Nanobody mutants against Multiprotein-bridging factor 1

The target was Multiprotein-bridging factor 1: MATDGKAVQKIFGEVLRAVRTEREISQQDLALEADLDRTYISMLERGLRQPTLSTLIALADAMGIDAASLVQETTDRLRT

The starting nanobody, numbered sequentially like the target, was: EVQLVESGGGVVQPGGSLRLSCAASGFRFRFYYMSWVRQAPGKGPEWVSSISGFGGTTLYADSVKGRFTISRDNSKNTLYLQMNSLRPEDTALYYCARDYQHGGRRYPDVSSQGTLVTVSS

Structure prediction before any mutation:
């Protein structure tokens, strides 16, 4: 059981957008580097999709960051 | 703009201790592996230690294991290196680096200027 799947999706999307824009990576370039669809990245950032673990790792690798930090930031914002 | 500013270097006797600090600004510190690198006079750069974004993973060169401790305080955007039981061969310019990691490798993409650590009697 997820604590609140919509809250998790929303918060993760906000975190993903923040890191991507800080790195000055477009959604298209992130999609290319992570071998994902640009539309899918857009949906993740808007909180409309739940990423798989492998997707999360691929995104972090494409942005050159620590994948565990994406999870930690999401959970820190998600206080239950 | 991305900046890394280190401090804490100096002269210390063998067996002594120093704590280096590296203040980060201009980026979301908690998301990046950070490293300490040193360069002894007349030698190339030598990786010393790395720490993951949230501090859960620490890595050390064999030459410093058990003597040096890397840490970070993400609330202060600061990286630390506690150096104990210092030896003359630890004498070097020490600098911190932000790493990017891709394909299982880490590469510095931003480095500080460096702070000199001299270990001599």

All structures and effects on binding were computed predictions, and none was measured.

The first mutant combined Phe31Val and Gly53His in the binder. Phe31 had lain against target Val15, Val19, Ile65, Ser69, Leu70 and Glu73, and both binder residues had hydrogen-bonded through their backbones to target Asp66. Predicted affinity fell sharply from that of the starting design. No reliable bound structure emerged, so lost nonpolar contact at 31 and crowding at 53 were only possible explanations.

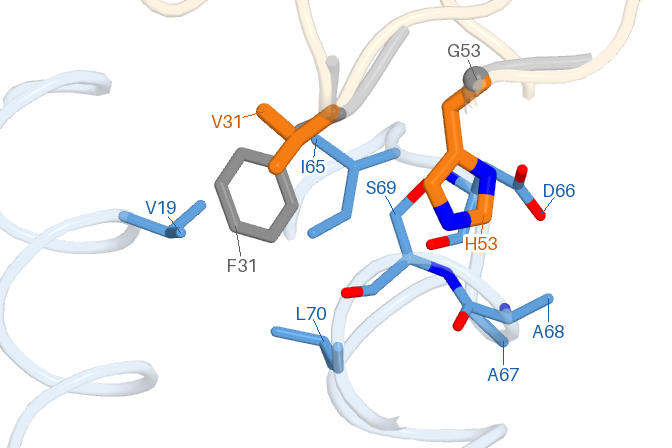
Phe31Val and Gly53His laid onto the earlier design's pose near target Val19, Ile65 and Asp66, with old side chains gray, new ones orange and target residues blue. Throughout, dashed lines are the polar contacts of just the one model drawn; the text counts only contacts that most of the models share.

Phe27Trp and Tyr33Arg were tried next, again on the starting design. Phe27 had only grazed target Glu22, while Tyr33 had rested on target Asp66. The pair was predicted to weaken binding. The binder could not be placed with confidence, leaving no contacts to explain the loss.

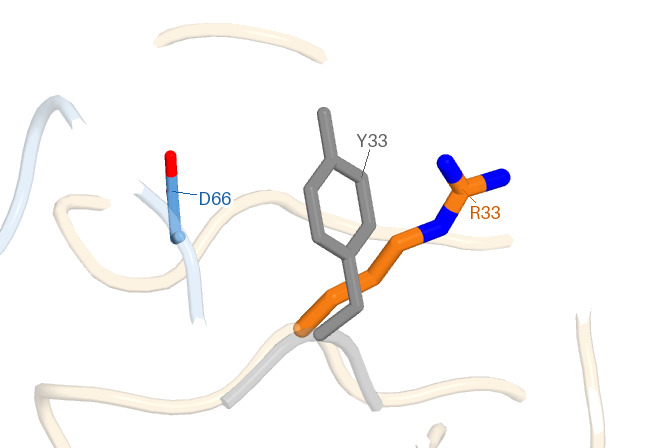
Tyr33Arg beside target Asp66.

Another mutant joined Phe31Thr, at the ring covering the target's nonpolar patch, with Tyr100Leu, where tyrosine had touched target Gly64. Predicted affinity was essentially unchanged, and the starting design was retained. Thr31 kept the backbone bond to Asp66 but packed against only Val19 and Ile65 of the target, while Leu100 met target Arg23. Either both mutations mattered little or their effects cancelled.

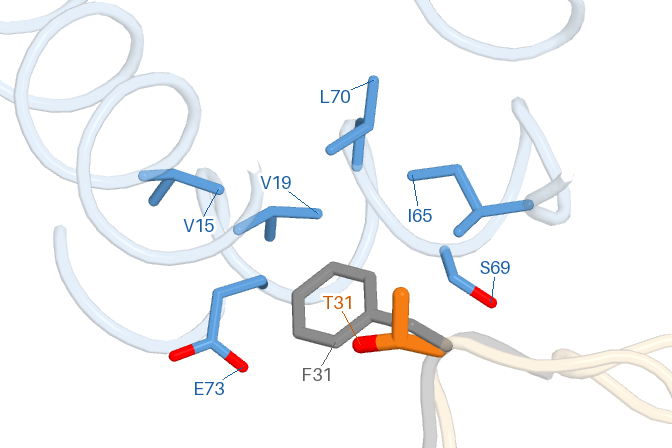
Phe31Thr among target Val15, Val19, Ile65 and Leu70.

Gly53Val was paired with Asp109Glu. The glycine backbone had bonded to target Asp66, and Asp109 had scarcely reached target Arg23. The calculation strongly disfavored this mutant and gave no dependable complex. A branched side chain may not have fitted where the backbone approached the target so closely, although Asp109Glu could have contributed.

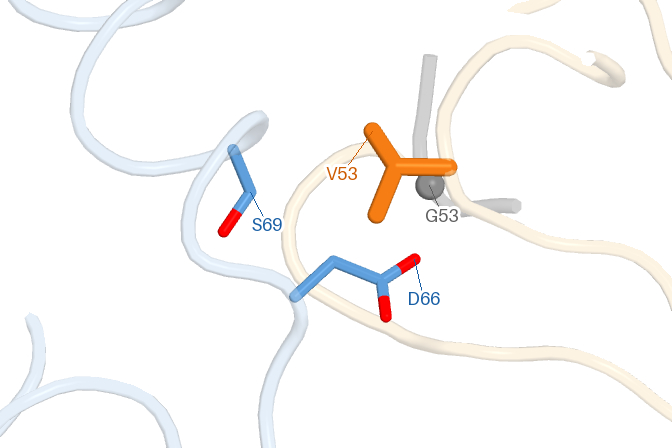
Gly53Val near target Asp66 and Ser69.

Phe31Trp enlarged the ring on the nonpolar patch, and the accompanying His102Asn replaced a histidine that had hydrogen-bonded to target Glu33 and Asp61. Predicted affinity was lower than for the starting design. With the bound arrangement uncertain, excess bulk at 31 could not be distinguished from lost polar contacts at 102.

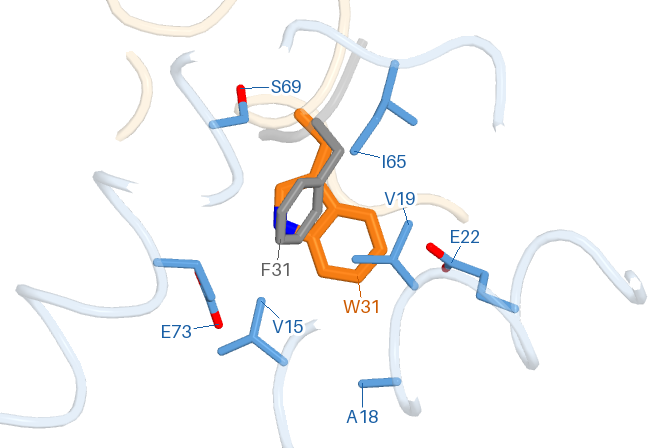
Phe31Trp among target Val15, Ala18, Val19 and Ile65.

Tyr100Leu was then made alone, replacing the ring that had leaned on target Gly64. It was predicted to strengthen binding greatly, and this mutant became the best design so far. Leu100 lay against both Gly64 and Arg23 of the target. Elsewhere, the backbone of binder Phe54 gained a hydrogen bond to target Asp66, while binder His102 lost its packing and one hydrogen bond with target Asp61. Leucine probably fitted better along the hydrocarbon part of the arginine. The result also implied that Phe31Thr had earlier cancelled a large gain.

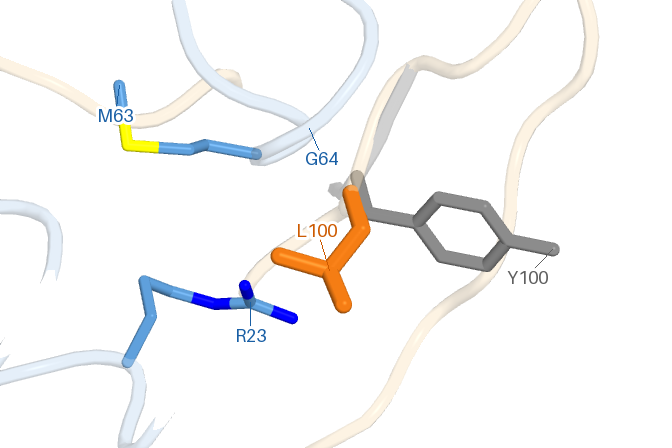
Tyr100Leu beside target Arg23, Met63 and Gly64.

On this background, Leu100Arg was combined with His102Arg. Leu100 had contacted target Arg23 and Gly64, and His102 had touched target Ala62 and bonded to the backbone of Asp61. Predicted affinity fell steeply. Arg102 formed a salt bridge with target Glu33, but Arg100 brought its positive charge close to target Arg23. Repulsion there plausibly outweighed the new ion pair, though the mutations were not separated.

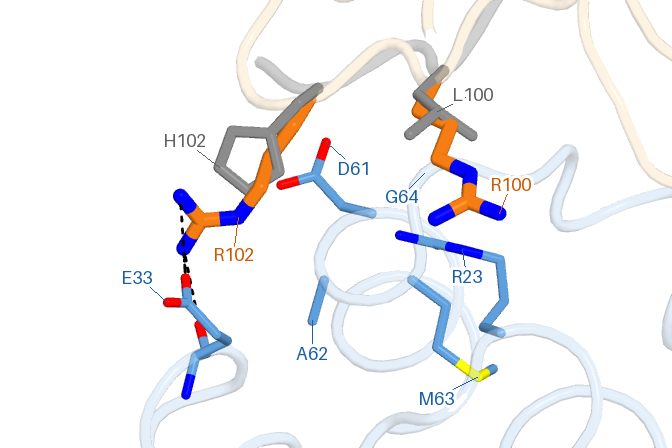
Leu100Arg and His102Arg with target Arg23, Glu33 and Asp61.

The next mutant carried Tyr32Asn and Gly53Val. Tyr32 had hydrogen-bonded to target Glu22 and lain across Arg23 and Ile65, while Gly53 had held its backbone bond to target Asp66. Together they were predicted to impair binding severely. No trustworthy structure resulted. Asparagine was probably too short to stand in for tyrosine, and Gly53Val had now appeared in two large losses.

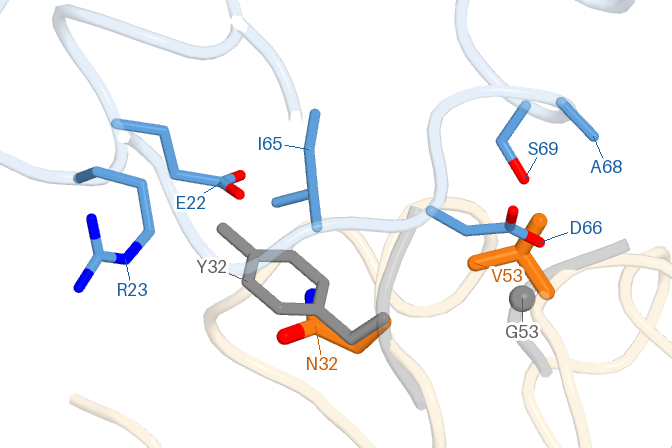
Tyr32Asn and Gly53Val laid onto the earlier design's pose near target Glu22, Arg23, Ile65 and Asp66.

Phe54Gly came with His102Arg. Phe54 had rested on target Ala68 and Gln72, its backbone bonded to Asp66 and Ser69, and His102 had contacted target Asp61 and Ala62. The mutant was disfavored by the calculation. Gly54 preserved both backbone bonds but lost the packing, and Arg102 found no lasting partner. Binder Phe31 and Tyr32 also lost some contacts as others formed nearby, suggesting a shift in how the nanobody sat.

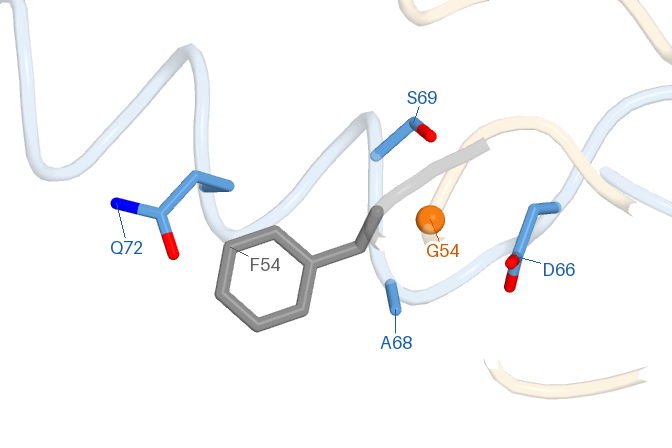
Phe54Gly near target Asp66, Ala68, Ser69 and Gln72.

Arg28Leu and Phe54Tyr followed. Arg28 had formed a salt bridge with target Glu22 but also lay near the positive target Arg77, and the Phe54 ring had touched target Ala68 and Gln72. Predicted affinity rose, and both mutations joined Leu100 in the best design so far. Leu28 kept a backbone bond to target Glu22 and packed against it and Val19, while Tyr54 lay on target Ser69 and Gln72 without the former backbone bonds. Added nonpolar contact and relief of repulsion at 28 offered a likely reason, but neither mutation was tested alone.

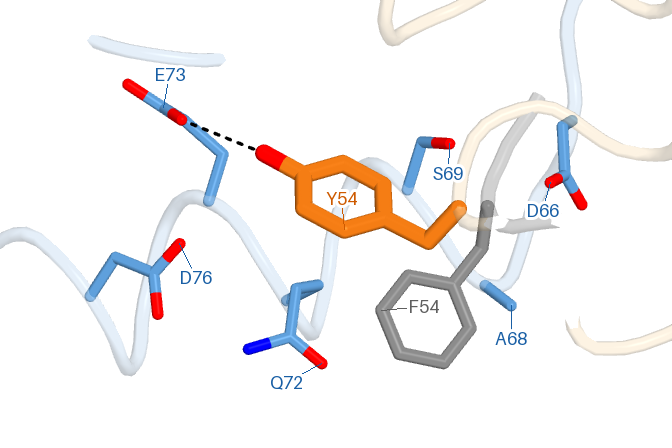
Phe54Tyr near target Ala68, Ser69 and Gln72.

Phe31Val and Tyr32Lys replaced neighboring rings, the first of which had covered the target's nonpolar patch and the second its Glu22, Arg23 and Ile65. Predicted affinity was far lower, and the binder's position was unresolved. Valine probably covered too little of the patch, and lysine may have been repelled by target Arg23.

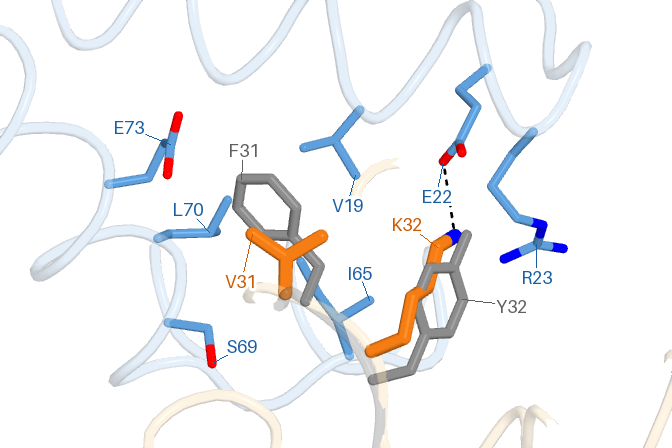
Phe31Val and Tyr32Lys with target Val19, Glu22, Arg23 and Ile65.

Tyr33Glu was tested with Gln101Tyr. Tyr33 had touched target Asp66, and Gln101 had paired backbone to backbone with target Gly64. These mutations were predicted to weaken binding. Tyr101 retained the backbone bond, whereas Glu33 made no persistent contact. Exchanging a ring for a negative charge near an aspartate was a plausible cause, although a cost at 101 could not be excluded.

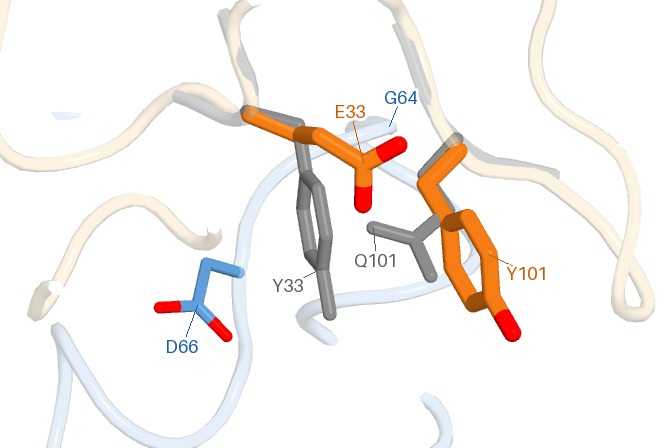
Gln101Tyr and Tyr33Glu beside target Gly64 and Asp66.

Arg30Phe and Tyr32Gly were introduced together. Arg30 had made a salt bridge with target Glu73 and a backbone bond to Ser69, while Tyr32 had spanned target Glu22, Arg23 and Ile65. The calculation heavily disfavored the pair and yielded no credible arrangement. Contacts therefore could not settle the cause, but removal of Tyr32 had again accompanied a large loss.

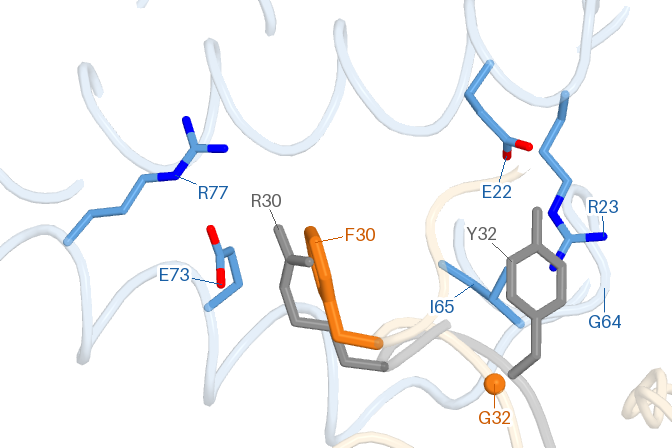
Arg30Phe and Tyr32Gly with target Glu22, Arg23, Ile65 and Glu73.

Leu28Val and Tyr54Asn shortened two side chains, the leucine that had met target Val19 and Glu22 and the tyrosine that had met target Ser69 and Gln72. Predicted affinity fell far below that of the best design so far. Val28 no longer reached Val19, Asn54 only brushed the target, and binder Phe31 lost contact with target Val15. Thinner coverage of the nonpolar patch probably contributed.

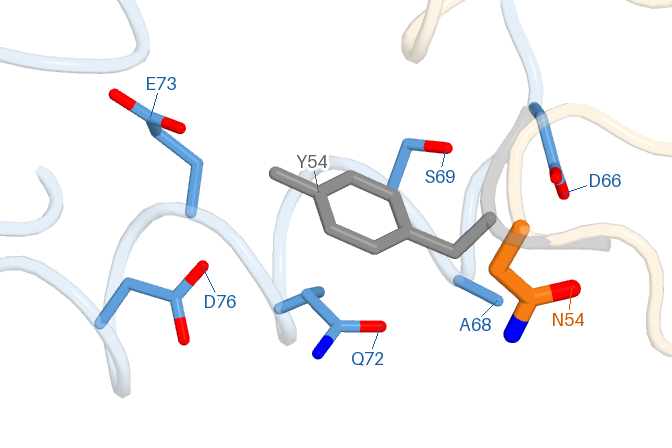
Tyr54Asn near target Asp66, Ala68, Ser69 and Gln72.

Arg30Gln and Tyr54Ala replaced the arginine paired with target Glu73 and the ring lying on target Ser69 and Gln72. The mutant was predicted to improve binding and became the best design so far. Gln30 gave up the salt bridge but kept the backbone bond to Ser69. Ala54 touched target Ala68 and restored the backbone bonds to Asp66 and Ser69. A methyl group may have let the loop settle while supplying packing that glycine lacked, though the gain could be credited only to the pair.

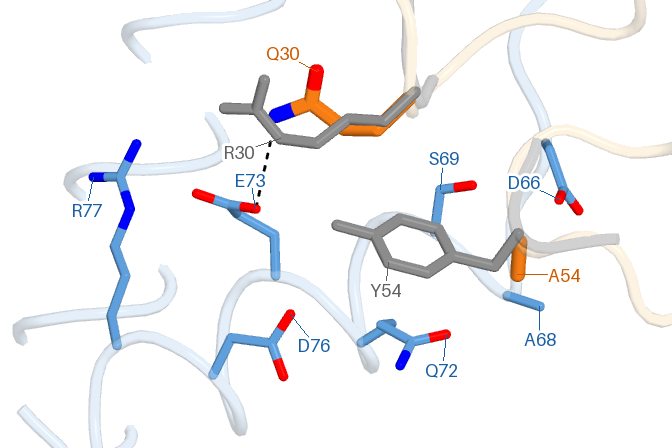
Tyr54Ala and Arg30Gln with target Asp66, Ala68, Ser69 and Glu73.

Tyr32Leu was then combined with Asp99Arg. Tyr32 had engaged target Glu22, Arg23 and Ile65, whereas Asp99 had made only glancing contact with target Gly64. Binding was predicted to weaken greatly. Leu32 reached only Ile65, Arg99 remained marginal, and binder Leu28 and His102 lost their hydrogen bonds to the target. Leucine apparently could not replace both ring and hydroxyl, although the charge reversal at 99 may also have disturbed its loop.

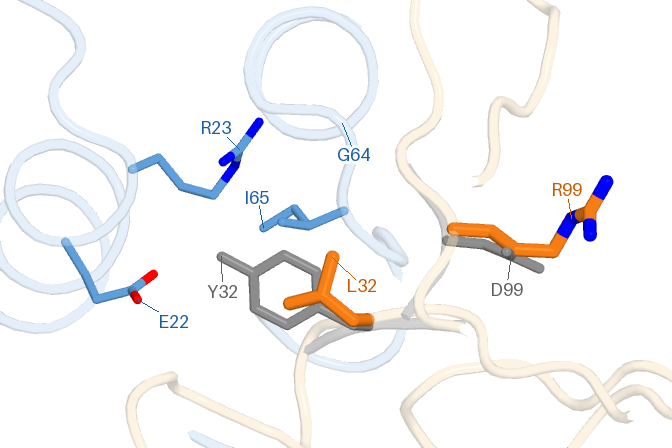
Tyr32Leu and Asp99Arg with target Glu22, Arg23, Gly64 and Ile65.

The best design overall carried Arg28Leu, Arg30Gln, Phe54Ala and Tyr100Leu. Its interface was modelled with confidence, and its predicted affinity was far higher than that of the starting design. Its sequence was: EVQLVESGGGVVQPGGSLRLSCAASGFLFQFYYMSWVRQAPGKGPEWVSSISGAGGTTLYADSVKGRFTISRDNSKNTLYLQMNSLRPEDTALYYCARDLQHGGRRYPDVSSQGTLVTVSS

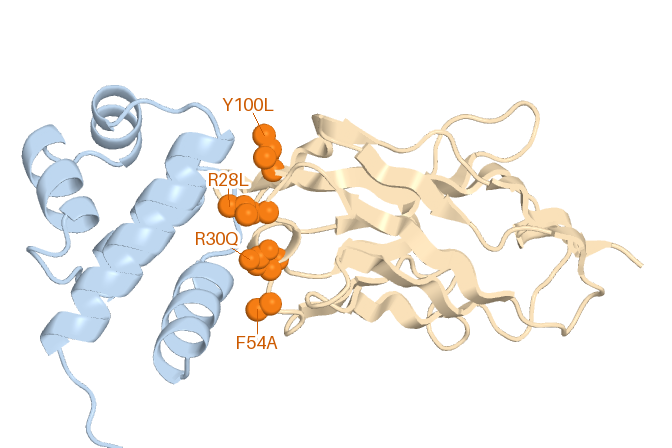
The whole final complex, with the target pale blue, the binder pale orange and side chains that differ from the start as orange spheres.

The predictions favored a binder that covered the target's nonpolar patch around Val15, Val19, Ile65 and Leu70 with Phe31, extended that cover with Leu28, and laid Tyr32 across target Glu22, Arg23 and Ile65. Leucine at 100, against target Arg23 and Gly64, gave the only gain traced to a single mutation; the other preferences were inferred from pairs. Around this core, the binder's backbone at 31, 53, 54, 101 and 103 hydrogen-bonded to the target stretch from Asp61 to Ser69. That arrangement fared best with glycine at 53, alanine at 54, tyrosine at 33 and histidine at 102, and it needed no salt bridge from 28 or 30.

The calculations argued against replacing Phe31 or Tyr32, adding a bulky side chain at 53, or shortening Leu28. They also disfavored mutants that set like charges together, as with arginine at 100 beside target Arg23 or glutamate at 33 near target Asp66.